The target was a bacterial HPt domain-containing protein.

Target sequence: MRPSEYRQIIRDHLKSAYLLSDEKIDALLPGFLETLRSHLEDLEHVLNGSDMKAMNRRAGHTIKGALLNLGLKDLAAIALAIEKSCLDRKGRAEHAILVGKLKAEIEKII

Starting binder sequence: SRKEESLRALRSLLAAARRELAATRRRAAANEGSEKEGALLERIDVLEHKISFIQSLIRVVEAR

Structure prediction before any mutation:
């Protein structure tokens, strides 16, 4: 999906679901995207953590909520799959693939 | 005023989300252990994030 398409999805969602004007969206959106970037960074550190399952549930849950609040439901589905990952040896490889996929899409928005 | 109209709309959305959360929590409790429980718990999660987000928007609008 192209960067401009993501930005329009977010704008349309904020207008319809939260009744925000274009002016308020323009003022708020940079902060929302910086928060999203921070949540992605937290998610990227899960496999380096000492309690991977707890870190993954927290980071996955948080980024999923942020994506849903921005109307990015397809990306939130990826975050849900990450949150529910089994983190055995095979599951860690699959987790890394899903996080990479989510990162690539989020970087198109930021 | 435009600020007061925005706050009224946001507070109305907040109240509606809180009512839906309460109803969804009751449904989840009634369906504990069934195959429906997972979807209901996921909906609760969505609603909790939505409520937190609306509260943040209210704080921003009030601060202006």
């Amino acid at each position: 999906m192209r960067p401009s398409e993501y930005r329009q999805i977010i704008r349309d969602h904020l207008k319809s679901a939260y009744l925000l004007s274009d002016e308020k969206i323009d003022a708020l959106l940079p902060g929302f995207l910086e928060t999203l970037r921070s949540h992605l960074e937290d998610l990227e550190h899960v496999l380096n953590g000492s309690d991977m399952k707890a870190m993954n549930r927290r980071a996955g849950h948080t980024i999923k909520g942020a994506l849903l609040n921005l109307g990015l439901k397809d990306l939130a589905a990826i975050a849900l799959a990450i949150e529910k990952s089994c983190l055995d040896r095979k599951g860690r490889a699959e987790h890394a693939i899903l996080v990479g996929k989510l990162k690539a899409e989020i970087e198109k928005i930021i | 005023s435009r600020k007061e109209e925005s706050l009224r709309a946001l507070r109305s959305l907040l109240a509606a989300a809180r009512r839906e959360l309460a109803a969804t929590r009751r449904r989840a409790a009634a369906n504990e252990g069934s195959e429906k429980e997972g979807a209901l718990l996921e909906r609760i999660d969505v609603l909790e994030h939505k409520i937190s987000f609306i509260q943040s928007l209210i704080r921003v609008v009030e601060a202006r």

All structures and changes in binding described here were predicted by computation, and none was measured.

Arg2→Gln, in the binder's first helix, left predicted affinity about where it was. Neither this variant nor the starting design could be placed reliably on the target, so there were no contacts to compare. The starting design remained the current lead.

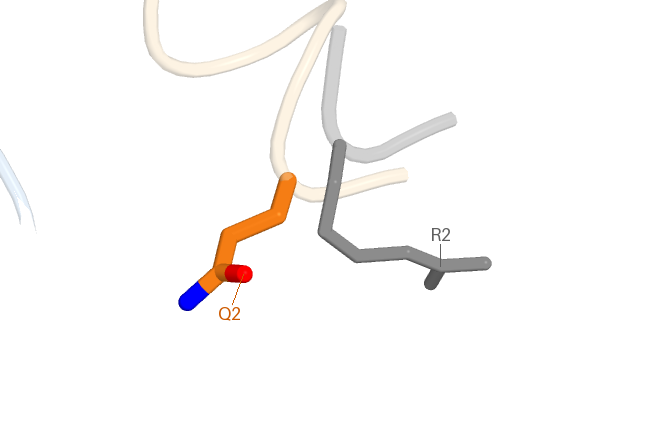
Arg2→Gln, with the old side chain in gray and the new one in orange; target residues, blue in close-ups, are too distant to appear here. These views use one predicted model apiece and draw its polar contacts as dashes; the text goes by what most predictions agree on, which may be fewer bonds.

With His49→Ser/Val60→Ala, both in the second helix, the modelled interface improved. The binder now took up a defined position, in which Ser49 hydrogen-bonded to target Asn69 and Ala60 rested against target Leu28. Smaller side chains may have let the helix sit closer, although this variant alone could not separate the effects of the two mutations. Both were carried forward.

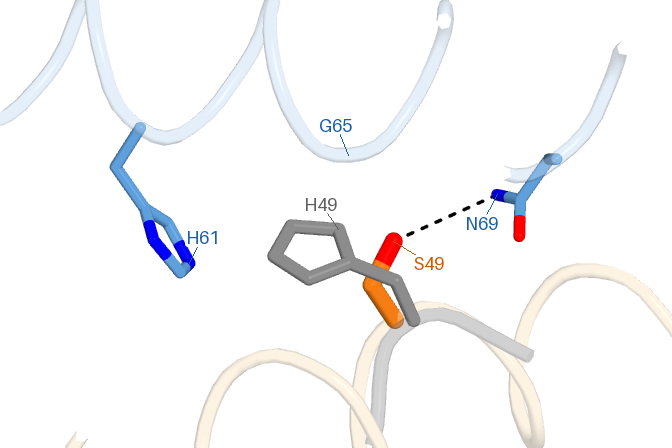
His49→Ser, shown with target His61, Gly65 and Asn69.

Glu42→Arg was predicted to be damaging. Binder Glu42 had formed a salt bridge with target Lys64, while also lying near the like-charged target Glu83. With arginine there, the binder no longer docked convincingly. Reversing the charge probably removed an attraction that this version of the binder relied on, and the mutation was dropped.

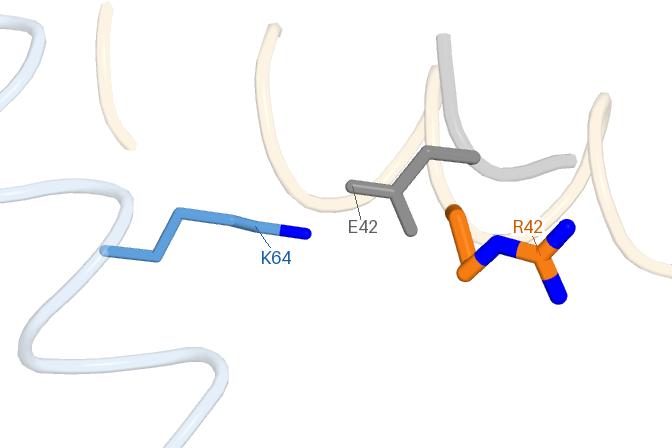
Glu42→Arg beside target Lys64.

Asp45→His was predicted to stabilize the complex and became part of the current lead. The aspartate had simply lain against target His61. The histidine kept that contact and added a hydrogen bond to the backbone of the same residue. A ring that can both pack and hydrogen-bond plausibly suited this spot better than a short, charged side chain.

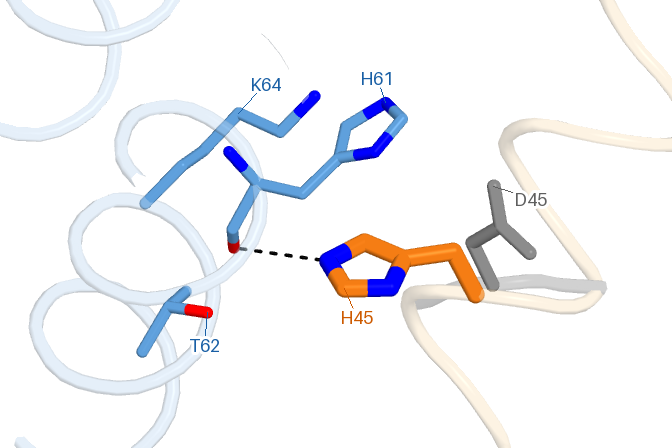
Asp45→His among target His61, Thr62 and Lys64.

For Ile54→Tyr, predicted affinity was far lower. Binder Ile54 had packed against target Tyr18, whereas the variant had no dependable binding geometry. Tyrosine is longer and ends in a polar hydroxyl, so it may not have fitted a space that suited a compact aliphatic group. Isoleucine was retained.

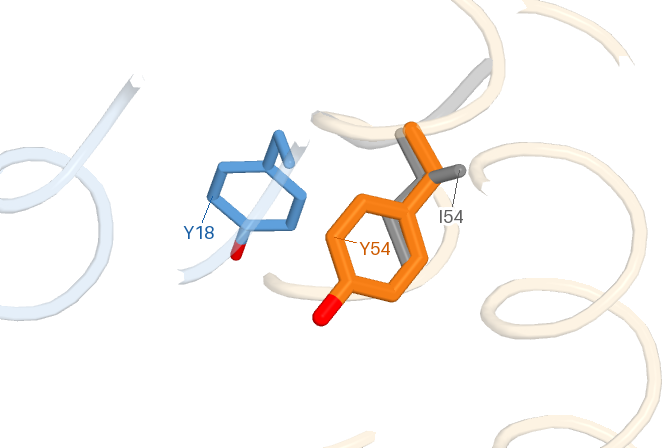
Ile54→Tyr near target Tyr18, with the variant superimposed on the earlier design's position.

Phe53→Ser was predicted to be severely harmful. In the current lead, Phe53 nestled among target Leu14, Tyr18, Phe32 and Asn69, and with serine no trustworthy arrangement of the complex emerged. A small polar side chain would be expected to leave this mostly hydrophobic pocket unfilled, which suggests that the ring served as an anchor. The phenylalanine stayed.

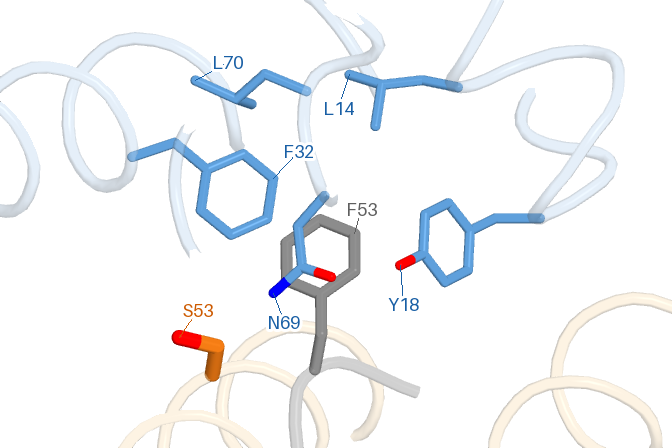
Phe53→Ser, surrounded by target Leu14, Tyr18, Phe32, Asn69 and Leu70.

After Val61→Lys, the modelled interface deteriorated. The valine had leaned on target Lys24, but the lysine only grazed target Leu20 and Lys24, and neighbouring binder Ala60 lost its contact with target Leu28. Placing a positive charge beside another may have loosened this end of the helix. The variant was set aside.

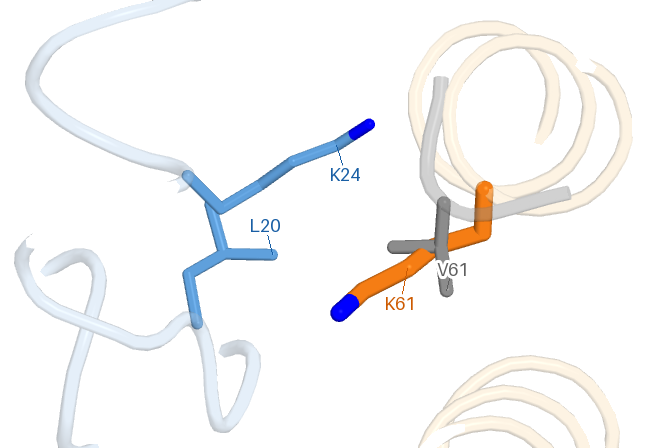
Val61→Lys next to target Leu20 and Lys24.

Ser56→Phe was predicted to be advantageous. The serine had made no consistent contact with the target, while the phenylalanine lay across target Leu28 and Phe32. Binder Leu57 gave up its own contact with that Phe32, but a more hydrophobic surface facing this nonpolar patch apparently outweighed the loss. This variant became the current lead.

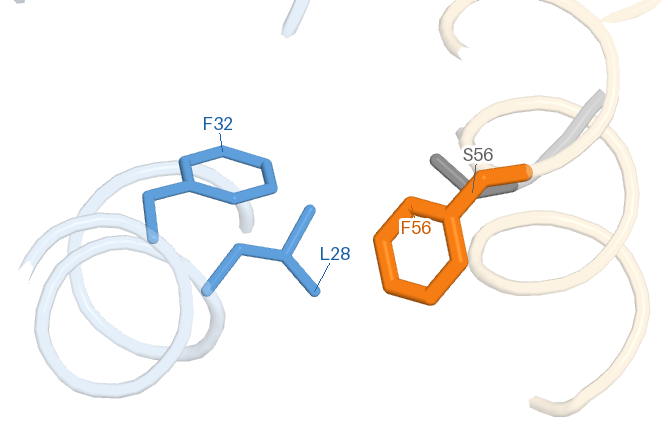
Ser56→Phe with target Leu28 and Phe32.

Ser49→His, a return to the starting residue, lowered predicted affinity. Serine had hydrogen-bonded to target Asn69 through both its backbone and its side chain. Histidine kept only the backbone bond and pressed against target Thr62 and Gly65. Because position 49 changed alone here, the result supported a contribution from serine itself, probably because its small hydroxyl-bearing side chain could reach Asn69 where the helices ran close together. Ser49 was kept.

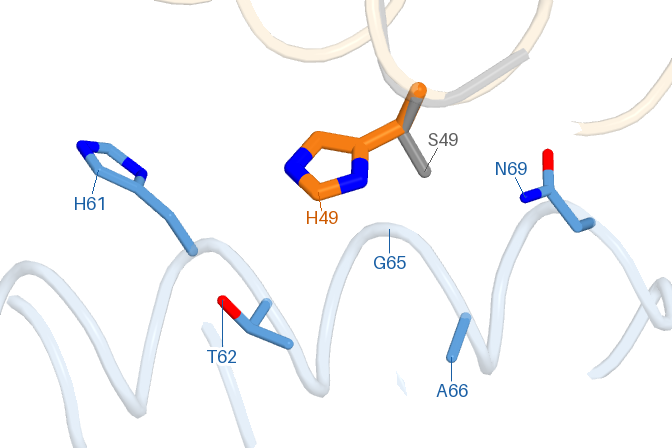
Ser49→His facing target His61, Thr62, Gly65, Ala66 and Asn69.

Phe56→Ile was predicted to be tolerated, with no clear gain or loss. Where the ring had covered target Leu28 and Phe32, isoleucine only brushed Phe32, but binder Leu57 regained its packing on that residue. The two binder positions seemed able to share the job of covering this patch, so an aromatic ring was apparently not essential. The current lead kept Phe56.

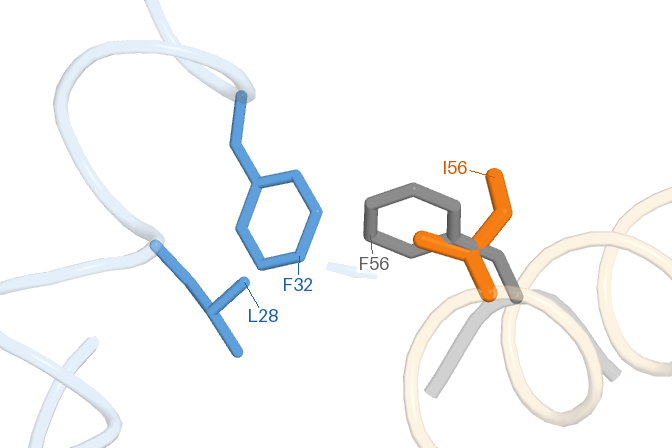
Phe56→Ile opposite target Leu28 and Phe32.

With Leu13→His, in the first helix, predicted affinity was much higher. Both residues packed against target Tyr18, but histidine also hydrogen-bonded to the backbone of target Ala17. Other contacts shifted too: binder Ala9 met target Tyr18, binder Leu57 returned to target Phe32, and binder Phe53 exchanged target Tyr18 for Leu70. The added bond, which leucine's side chain cannot make, may have helped seat both helices. The mutation was carried forward.

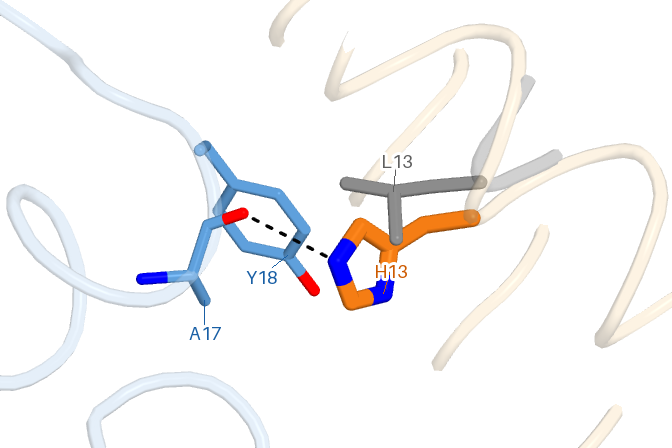
Leu13→His alongside target Ala17 and Tyr18.

Glu42→Arg, now made in the updated lead, was predicted to be harmless but no real help. The salt bridge to target Lys64 gave way to packing against target Glu83, with the arginine close to the positive charges of target Lys64 and Lys84. Binder His45 gained a hydrogen bond to target His61, while binder Leu57 lost touch with target Phe32. Since the same mutation had been damaging earlier, the contacts acquired in between may have made the salt bridge dispensable. Glu42 remained in place.

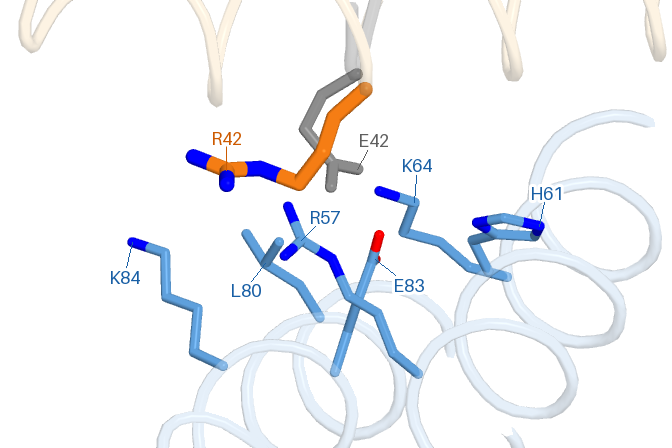
Glu42→Arg amid target Arg57, His61, Lys64, Leu80, Glu83 and Lys84.

Leu10→Phe was predicted to destabilize the complex greatly. The leucine had contacted target Tyr18, and the phenylalanine reached target Leu20 as well. However, binder Ala9 and His13 both lost their packing on Tyr18, and binder Phe53 moved from target Leu70 back to Tyr18. The larger ring probably gained its extra contact at the expense of its neighbours' fit, and it was not adopted.

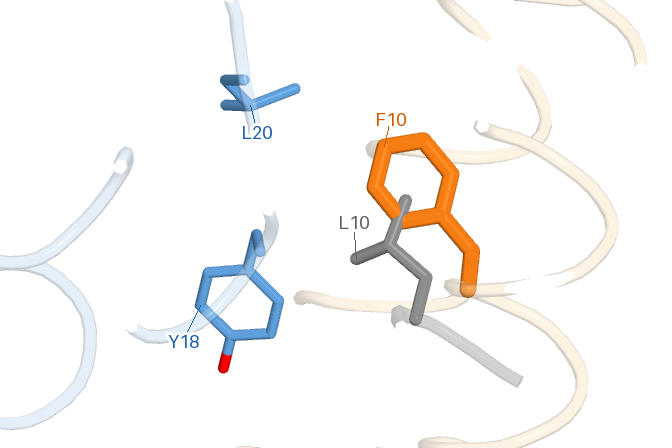
Leu10→Phe, drawn with target Tyr18 and Leu20.

With Arg2→Gln/Ala60→Asp, the modelled interface deteriorated sharply, and the binder could no longer be positioned with any certainty. Binder Arg2 had only skimmed target Leu19 and Ser21, whereas binder Ala60 had packed against target Leu28 and made a backbone hydrogen bond to target Lys24. Forcing a charged aspartate against a leucine was the likelier cause, though that mutation was not tested alone. Neither change was kept.

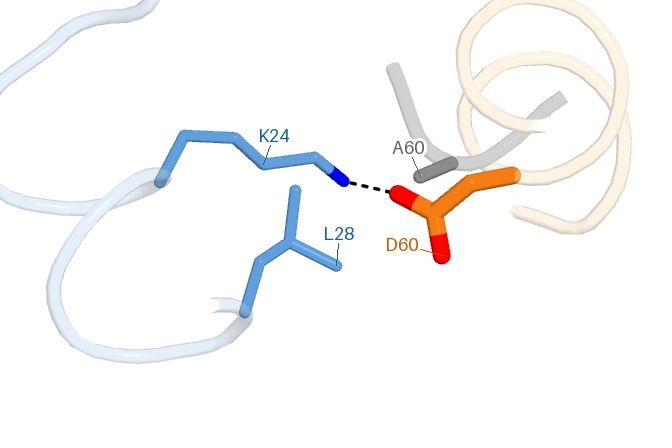
Ala60→Asp near target Lys24 and Leu28.

Glu5→Arg made little difference to predicted affinity. Either side chain had only glancing contact with target Leu19, so the charge at this peripheral position seemed unimportant. The current lead was unchanged.

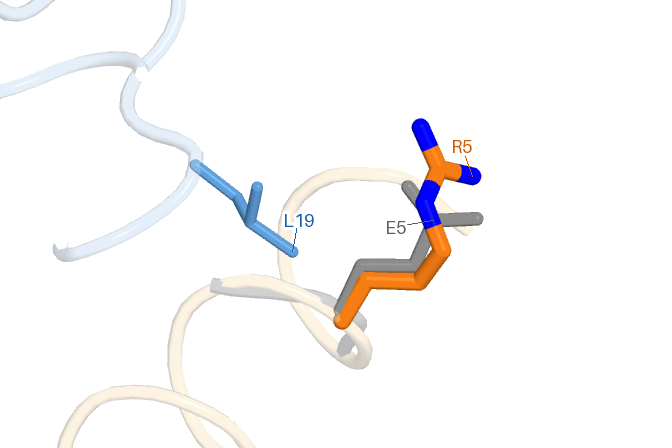
Glu5→Arg beside target Leu19.

Arg2→Gln/Glu5→Arg was predicted to be tolerated, without a clear advantage. Binder Gln2 replaced the arginine's faint contacts with a hydrogen bond to the backbone of target Leu19, and binder Arg5 again scarcely reached that leucine. The contacts did not explain why the new bond brought no benefit. The result did add to the case that Asp60 had caused the earlier loss, rather than Gln2. The pair was not carried forward.

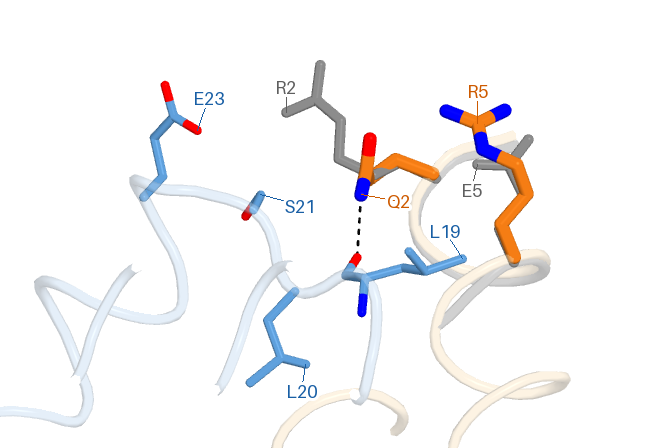
Arg2→Gln/Glu5→Arg with target Leu19, Leu20, Ser21 and Glu23.

The best design overall carried Leu13→His/Asp45→His/His49→Ser/Ser56→Phe/Val60→Ala. Its predicted affinity was far higher than that of the starting design, and its interface was modelled with confidence.

Final binder sequence: SRKEESLRALRSHLAAARRELAATRRRAAANEGSEKEGALLERIHVLESKISFIQFLIRAVEAR

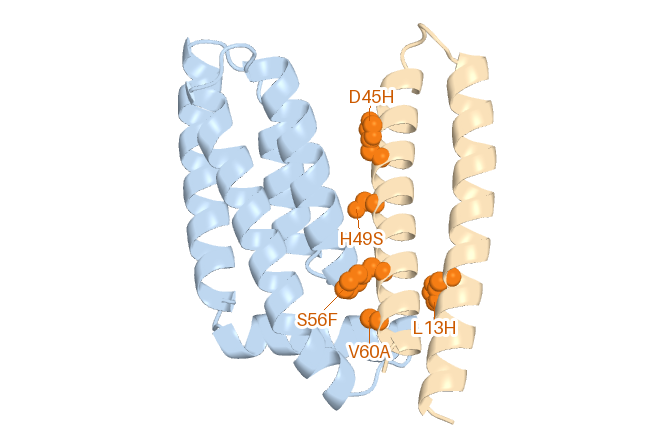
The whole final complex, with the target in pale blue, the binder in pale orange and the side chains that differ from the start as orange spheres.

Against this target, the predictions favored a hydrophobic face on the binder's second helix. At its centre, Phe53 filled the pocket formed by target Leu14, Phe32, Asn69 and Leu70. Phenylalanine or isoleucine at position 56 worked with Leu57 to cover the area around target Phe32. Further along, a small nonpolar Ala60 sat against target Leu28, and valine was preferred to lysine at position 61. Target Tyr18 was best enclosed by side chains of modest size, namely binder Ala9, Leu10, His13, Ile54 and Leu57.

Around that core, the predictions favored well-placed hydrogen bonds and close packing: histidine at binder position 13 to reach the backbone of target Ala17, serine at 49 to pair with target Asn69, and histidine at 45 to lie against target His61. The salt bridge from binder Glu42 to target Lys64 appeared to matter mainly when the rest of the interface was less developed, and binder positions 2 and 5 accepted changes of charge. The predictions argued against aromatic bulk at binder positions 10 and 54, histidine at 49, a small polar residue at 53, a positive charge at 61 and, most likely, a negative charge at 60.